# Mutating a helical minibinder against a DUF4760 protein

Target, a DUF4760 domain-containing protein from Pseudomonadota (possibly a single domain of it): MIANFQPSLWSKPVLEIISAIGSLLAGSATCAGLWVAYTVHKNQKLLAQRQLIIPLWDYMSSLRKFDPLLPITGDAIKIVNTLELVAICCEGEMIDEKVILRTFTDQFINHYESIKSCPAIPGLNINGEKLLLENLSAVQFYRKLDNIRVNARRLTP

Starting binder, 70 residues: SIITTIITIRTIGLIISNTAKLMVGEIDEFEAEENGGEDTEEKLIKIRMKMRILRKTIRINVKLLNRILN

Co-folded model of the target and the binder:
Amino acid sequence: MIANFQPSLWSKPVLEIISAIGSLLAGSATCAGLWVAYTVHKNQKLLAQRQLIIPLWDYMSSLRKFDPLLPITGDAIKIVNTLELVAICCEGEMIDEKVILRTFTDQFINHYESIKSCPAIPGLNINGEKLLLENLSAVQFYRKLDNIRVNARRLTP
Amino acid sequence: SIITTIITIRTIGLIISNTAKLMVGEIDEFEAEENGGEDTEEKLIKIRMKMRILRKTIRINVKLLNRILN
Repeated sequence: MIANFQPSLWSKPVLEIISAIGSLLAGSATCAGLWVAYTVHKNQKLLAQRQLIIPLWDYMSSLRKFDPLLPITGDAIKIVNTLELVAICCEGEMIDEKVILRTFTDQFINHYESIKSCPAIPGLNINGEKLLLENLSAVQFYRKLDNIRVNARRLTP
Repeated sequence: SIITTIITIRTIGLIISNTAKLMVGEIDEFEAEENGGEDTEEKLIKIRMKMRILRKTIRINVKLLNRILN
């Protein structure tokens, strides 16, 4: 029935065109808003991860070498707490384990084994192995790192 | 809202950062106790109890942050 004459052709086809444009703009704005929300979420995750990694690097690098034959209790506690902190951050998946594995594997293992080999920590009435067992995340992370180290040795030599 | 979510993420991040500093012993309190020696056993027990609280605080906040971000 488009053949009917109308004095004004502006009201109906113009309204339909404006409505179509408005729907396209609304749909486009909704998609853009979802993409922006996704981008903001992704960027906040990356920022949080970087804020955790940088201090962990400083903490691990500041640890003194522990002598299990001449144990200093403060150093032992600091080392074990730092290892547990690293392990908790990896357990929570806030830090990419591949970055930690490349950066800290040797340091983590060396400190862990130094504490583990200590026969008695002064003042605590426990040995180094029992002190480590109080830090379950560190123990679990060490097992993961040690398995990776053992498997790498099988492939290399 | 987006602003409320960002503030929450930042607050949790600050809690984790401050608790981590206490956990690794960056404060002078721990070094002073190592030099003291007097009543050392009681002080070490209190330190171990404090460390258990700090570990729990970090674990809870890291899990919470991971839930918000994922």

The site is mostly helical. It includes the target's stretch from H41 to Y59, a helix carrying N81, E84, L85 and I88, the loop around M94, and a patch around L124 and E134. The binder lays two helices across it.

Every structure here is a model, and every gain, loss or tie is a computational estimate with no measurement behind it. Each design is built on the best one so far, the incumbent, and compared with it. Mutated positions always belong to the binder.

## 1. V62->W

Predicted affinity decreases with V62->W. The valine, on helix 2, rests against target G92. Tryptophan may be too bulky for such a close approach, but the mutant has no reliable pose to confirm that.

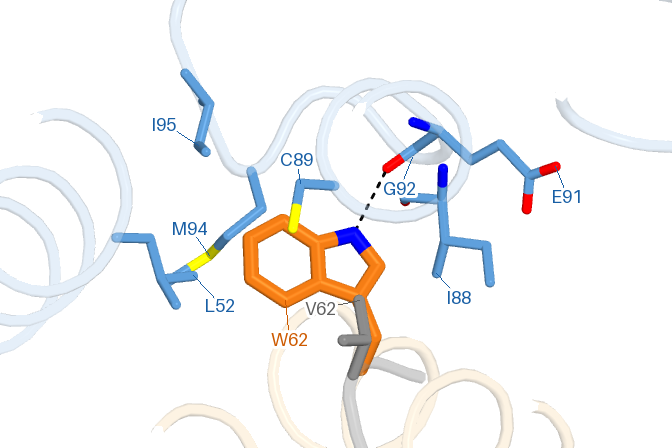
V62->W, with the old side chain in gray, the new one in orange, and target residues including I88, G92 and M94 in blue. Throughout, dashed lines are the polar contacts of just the one model drawn; the text follows the consensus of the predictions, so the two can differ.

## 2. L65->I

L65->I underperforms in silico. The leucine, near the end of helix 2, packs against target M94. Isoleucine is equally greasy but branches nearer the backbone, which could spoil the fit. That remains a guess, since this model is also uncertain.

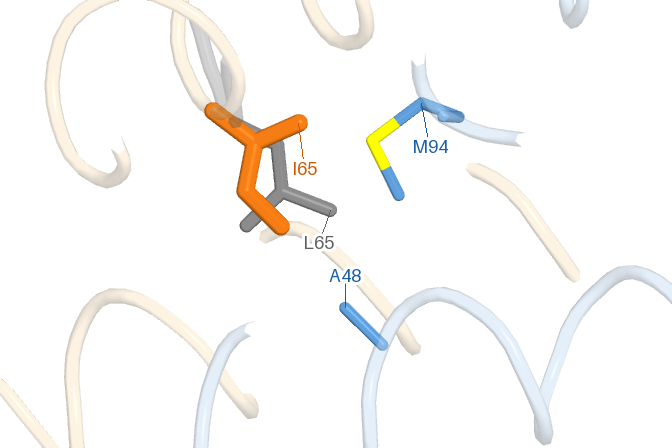
L65->I beside target A48 and M94.

## 3. R59->F

With R59->F, predicted affinity decreases. This helix 2 arginine forms salt bridges with target E84 and E91, hydrogen-bonds to S137 and lies against I88. Phenylalanine keeps only the I88 contact. The likely cost is leaving an acidic patch without its positive partner.

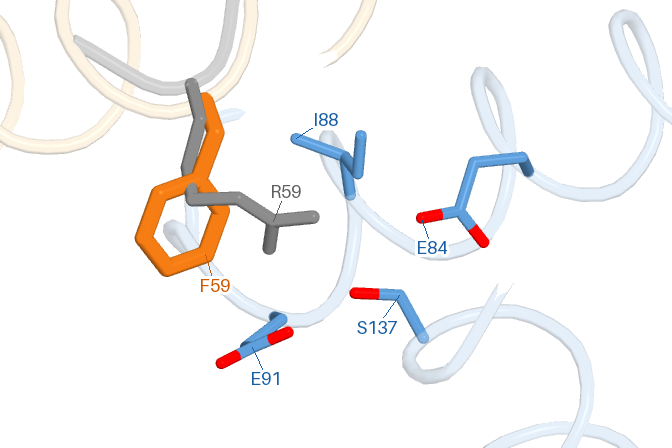
R59->F with target E84, I88, E91 and S137.

## 4. L69->Y

L69->Y underperforms by a wide margin in silico. At the tip of helix 2, the leucine nestles among target H41, Q44, K45 and M94, and its backbone hydrogen-bonds to H41. The tyrosine variant cannot be placed with confidence, so the contacts leave the drop unexplained.

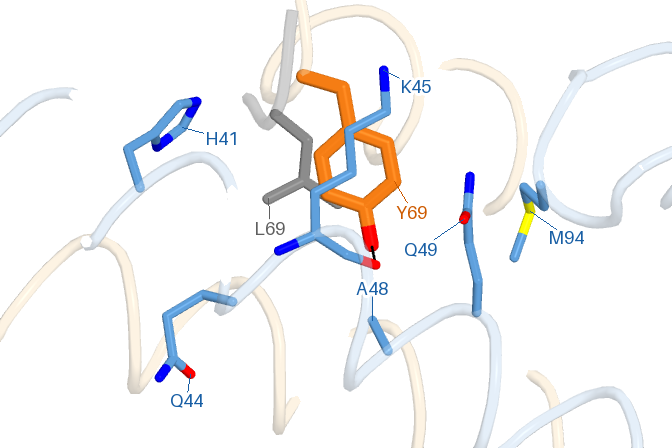
L69->Y near target H41, Q44, K45 and M94.

## 5. E41->I

E41->I leaves predicted affinity essentially unchanged. The glutamate on helix 2 only grazes target N125, and isoleucine finds no lasting partner, as expected of a peripheral position. Contacts shift a little elsewhere, and the starting design remains the incumbent.

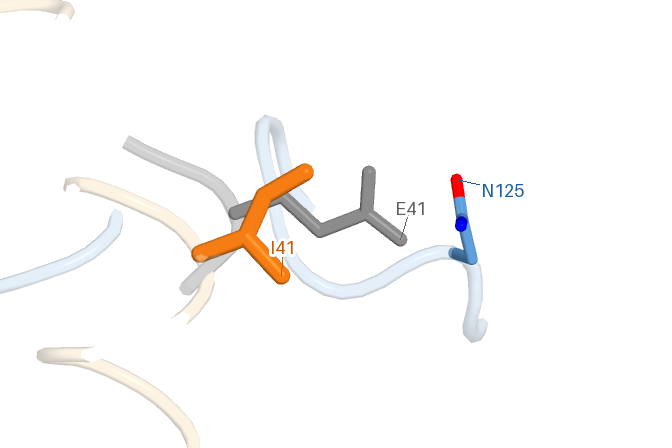
E41->I near target N125.

## 6. L44->Y

L44->Y outperforms the start in silico and becomes the incumbent. The leucine on helix 2 touches target G123 and L124. Tyrosine keeps L124, reaches I77 and L131, and hydrogen-bonds to E134. A ring with a polar tip plausibly suits this hydrophobic patch with an acid at its rim.

Elsewhere, binder I27 meets target I77, binder T40 picks up target G123, and the salt bridge to target E84 passes from binder R59 to R55.

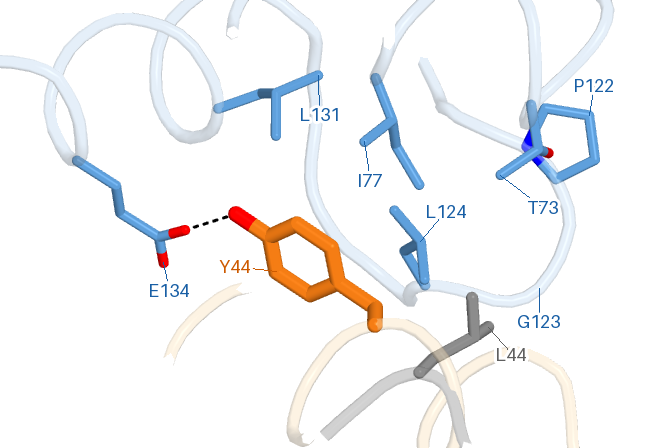
L44->Y among target I77, L124, L131 and E134.

## 7. I27->V

Predicted affinity increases with I27->V, which is carried forward. The isoleucine on helix 1 contacts target G74, I77 and K78, while valine holds just I77 and K78. No new contact accounts for the gain, though a smaller side chain may sit more comfortably against this target helix.

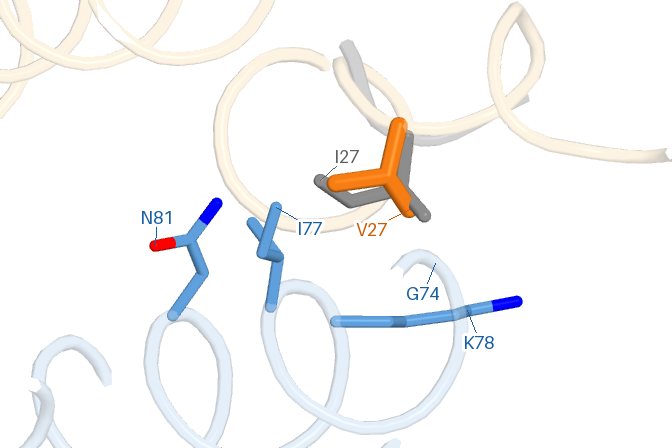
I27->V facing target G74, I77 and K78.

## 8. T40->I

T40->I ties with the incumbent in silico and is not kept. Both side chains lean on target G123 from helix 2. Swapping a hydroxyl for more hydrocarbon apparently buys little beside this loop glycine.

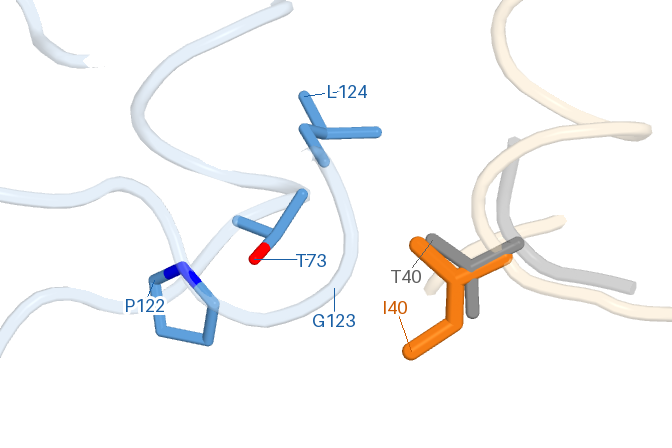
T40->I beside target P122, G123 and L124.

## 9. I47->T

For I47->T, predicted affinity decreases. The isoleucine on helix 2 only brushes target I77 and N81, and threonine makes no persistent contact. Binder F30 also loses target G74, and binder N66 loses its hydrogen bond to the target G92 backbone. I47 may help hold the binder's helices in position, a job a smaller, polar residue would do less well.

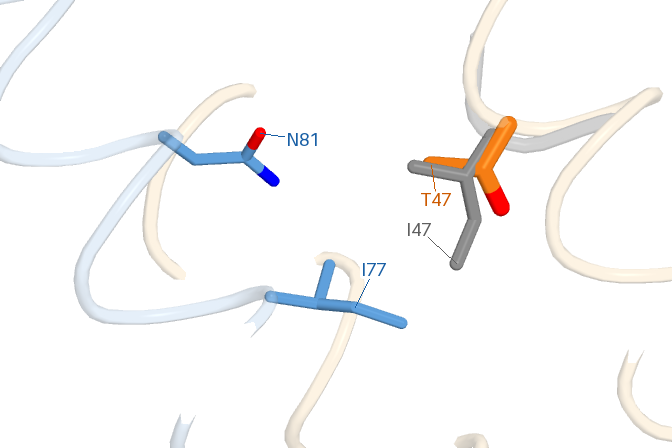
I47->T near target I77 and N81.

## 10. M23->I/T40->Q/V62->W/L65->I

M23->I/T40->Q/V62->W/L65->I sharply decreases predicted affinity. On helix 1, isoleucine gives up the methionine's contact with target L85. On helix 2, I65 lets go of target M94, and Q40 merely skims the G123 loop. W62 does find partners, lying against target G92, E93 and M94 and hydrogen-bonding to the G92 backbone, while binder N66 loses its own bond there.

The mutations at 62 and 65 each underperformed alone, so both are suspects, but the blame cannot be apportioned.

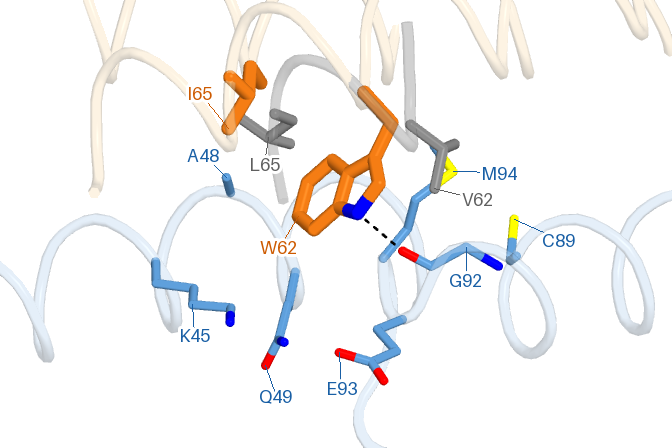
V62->W and L65->I with target C89, G92, E93 and M94.

## 11. A20->F

A20->F falls far short of the incumbent in silico. The alanine on helix 1 sits against target L85. Phenylalanine keeps that contact and adds L52, P55, L56, Y59 and C89, which looks attractive on paper. A reasonable inference is that the space is already tight, and the ring wedges in at the expense of the overall fit.

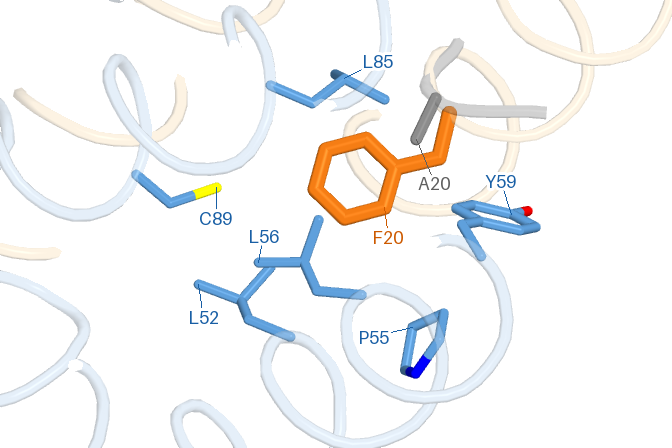
A20->F among target L52, P55, L56, Y59, L85 and C89.

## 12. K21->R/V27->M/E34->D/E41->G

Predicted affinity decreases for K21->R/V27->M/E34->D/E41->G. Position 21 on helix 1 just brushes target Y59 either way, and loop position 34 stays off the target. M27 trades target K78 for G74, while binder F30 loses target G74 and I77. G41 retains only a glancing contact with target G123.

A long side chain at 27 may displace its neighbours, and glycine may loosen helix 2, but neither effect is isolated.

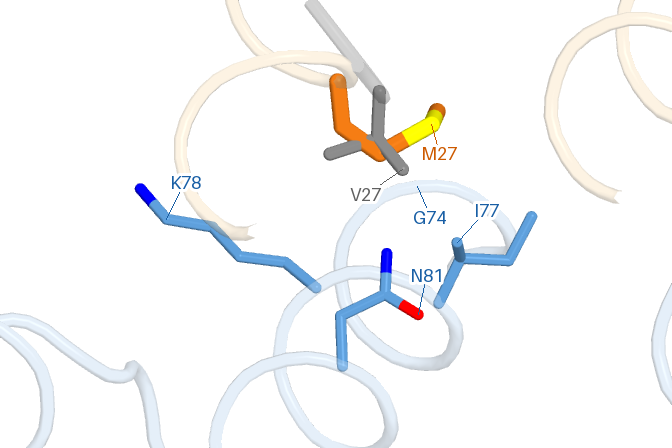
V27->M facing target G74, I77 and K78.

## 13. G13->V/S17->K/T40->I/I58->L

G13->V/S17->K/T40->I/I58->L outperforms the incumbent in silico and replaces it with all four mutations. On helix 1, V13 packs against target A48, Q51 and L52, where glycine had no stable contact. K17 lightly touches target Q51, L52 and P55, whereas serine grazed Y59. On helix 2, L58 keeps target L85 and I88 and adds C89, which binder V62 now packs against too. I40 stays on target G123.

T40->I was neutral alone, so the gain probably involves the others. The new hydrophobic packing at 13 and 58 is plausible, though neither is tested separately.

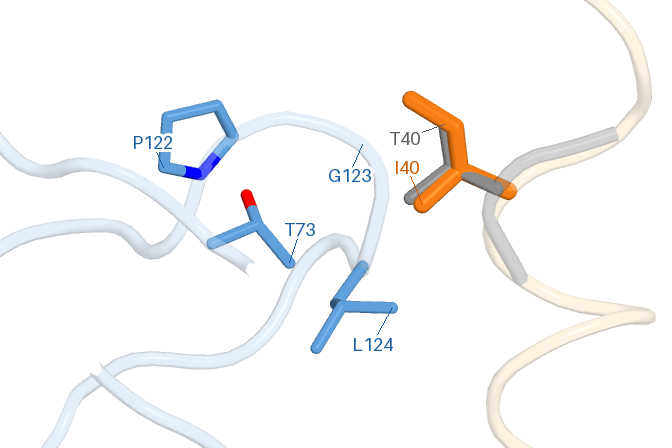
T40->I next to target P122, G123 and L124.

## 14. I6->S

I6->S makes no appreciable difference to predicted affinity, and the incumbent stands. The isoleucine, early in helix 1, covers target V40 and Q44, whereas serine hardly reaches Q44. Binder I9 moves onto that glutamine, which may compensate.

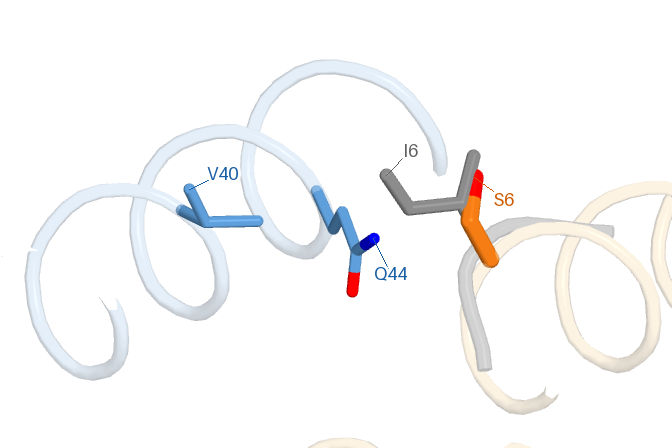
I6->S with target V40 and Q44.

## 15. A20->V/R48->I/M51->H/N66->L

A large decrease in predicted affinity follows A20->V/R48->I/M51->H/N66->L. V20 adds target Y59 to its L85 contact. On helix 2, I48 forfeits the arginine's salt bridge with target E134, and H51 keeps the contact with target N81 and adds a hydrogen bond. L66 touches target G92 and M94 but cannot make the asparagine's hydrogen bond to the G92 backbone.

Lost polar anchors and crowding at 20 could each contribute, and this design cannot separate them.

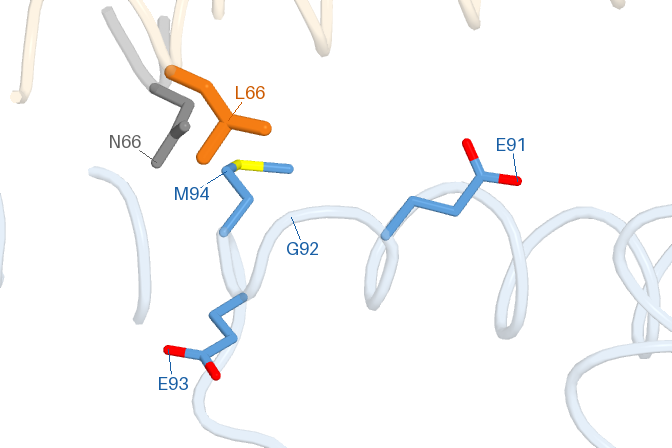
N66->L beside target E91, G92, E93 and M94.

## 16. L69->F

L69->F performs on a par with the incumbent in silico, so leucine stays. Phenylalanine preserves the backbone hydrogen bond to target H41 and the contact with K45, and adds Q44 and A48. Meanwhile binder I2 loses target A37.

A ring can evidently fit here, so bulk alone is a poor explanation for the tyrosine result in design 4. The hydroxyl may matter, but the two are tested on different incumbents.

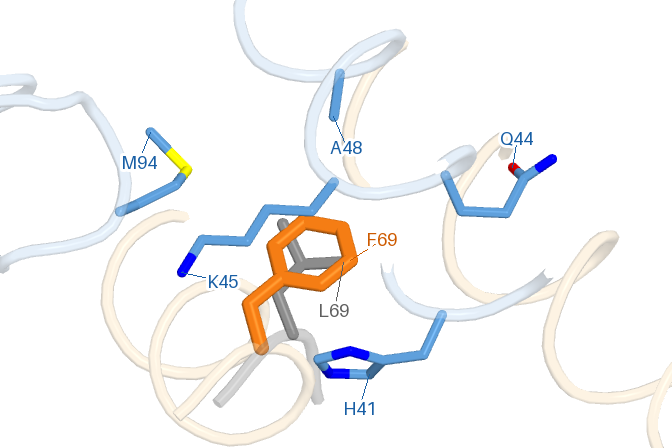
L69->F with target H41, Q44, K45 and A48.

## 17. I16->R

Predicted affinity decreases steeply with I16->R. The isoleucine on helix 1 packs against target L52. Arginine abandons it to hydrogen-bond with Q51 and touch P55. Further along the helix, binder T5 and I12 gain contacts, while I2 and I6 come off target V40. A long, charged side chain seems to disturb how helix 1 lies on this hydrophobic surface.

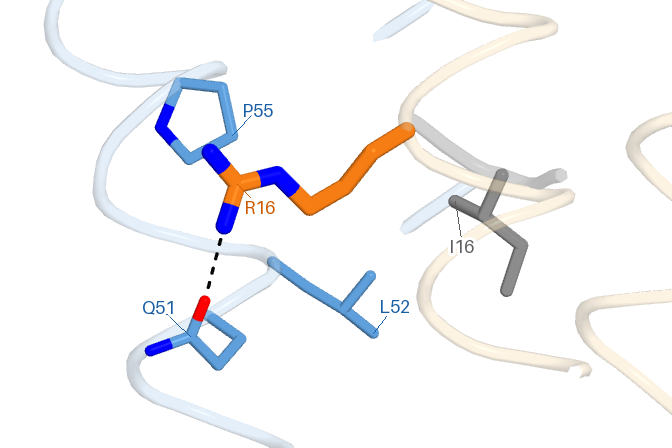
I16->R near target Q51, L52 and P55.

## 18. R10->T/Y44->L/R48->N/V62->W

R10->T/Y44->L/R48->N/V62->W underperforms heavily in silico. Position 10 on helix 1 is marginal before and after, grazing target Q44. Leucine at 44 keeps only target L124, losing I77, L131 and E134, and N48 drops the salt bridge to E134. W62 spreads from target C89 to L52, M94 and I95 and hydrogen-bonds to the I88 and E91 backbones.

Those extra contacts do not rescue a design that releases E134 at both 44 and 48. The single mutants suggest that L44 and W62 are both liabilities, though their shares here are unknown.

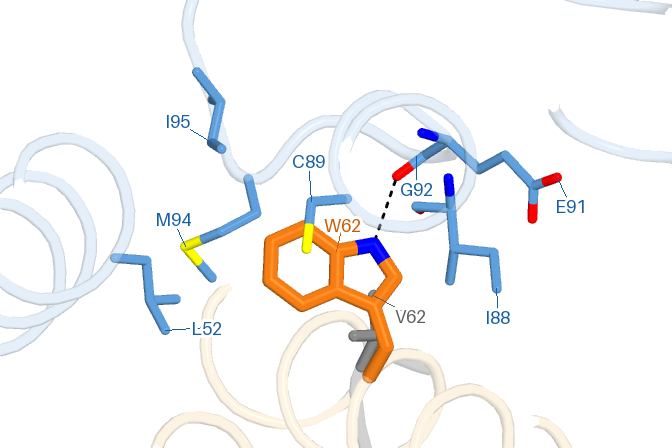
V62->W among target L52, I88, C89, E91, M94 and I95.

## The best design

Design 13 is the overall best, carrying G13->V/S17->K/I27->V/T40->I/L44->Y/I58->L. It far outperforms the start in silico, and its interface is modelled with confidence.

Final binder: SIITTIITIRTIVLIIKNTAKLMVGEVDEFEAEENGGEDIEEKYIKIRMKMRILRKTLRINVKLLNRILN

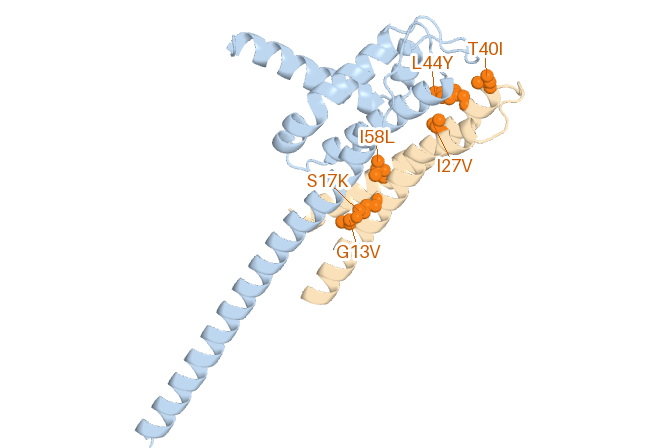
The whole final complex, with the target in pale blue, the binder in pale orange, and side chains that differ from the start as orange spheres.

## What the predictions favor

The models favor moderate-sized hydrophobic side chains along the middle of the site. Binder V13 and I16 cover target L52, binder A20, M23 and L58 gather around target L85, and binder V62 and L65 meet target C89 and M94. Position 27 prefers a compact valine against target I77 and K78, and 47 does better as isoleucine than threonine despite little direct contact.

The polar edges call for matching partners. Tyrosine at 44 combines packing with a hydrogen bond to target E134. Binder R48, R55 and R59 pair with target E134, E84 and E91 respectively, and binder N66 bonds to the target G92 backbone. Of these, only 44 and 59 are tested alone. There is some freedom at binder 6, 40 and 41, and 69 accepts leucine or phenylalanine.

The predictions argue against large rings at 20 and 62, arginine at 16, isoleucine at 65, tyrosine at 69, and exchanging R59 for a hydrophobe. On this surface, a side chain that touches more of the target can still lower predicted affinity.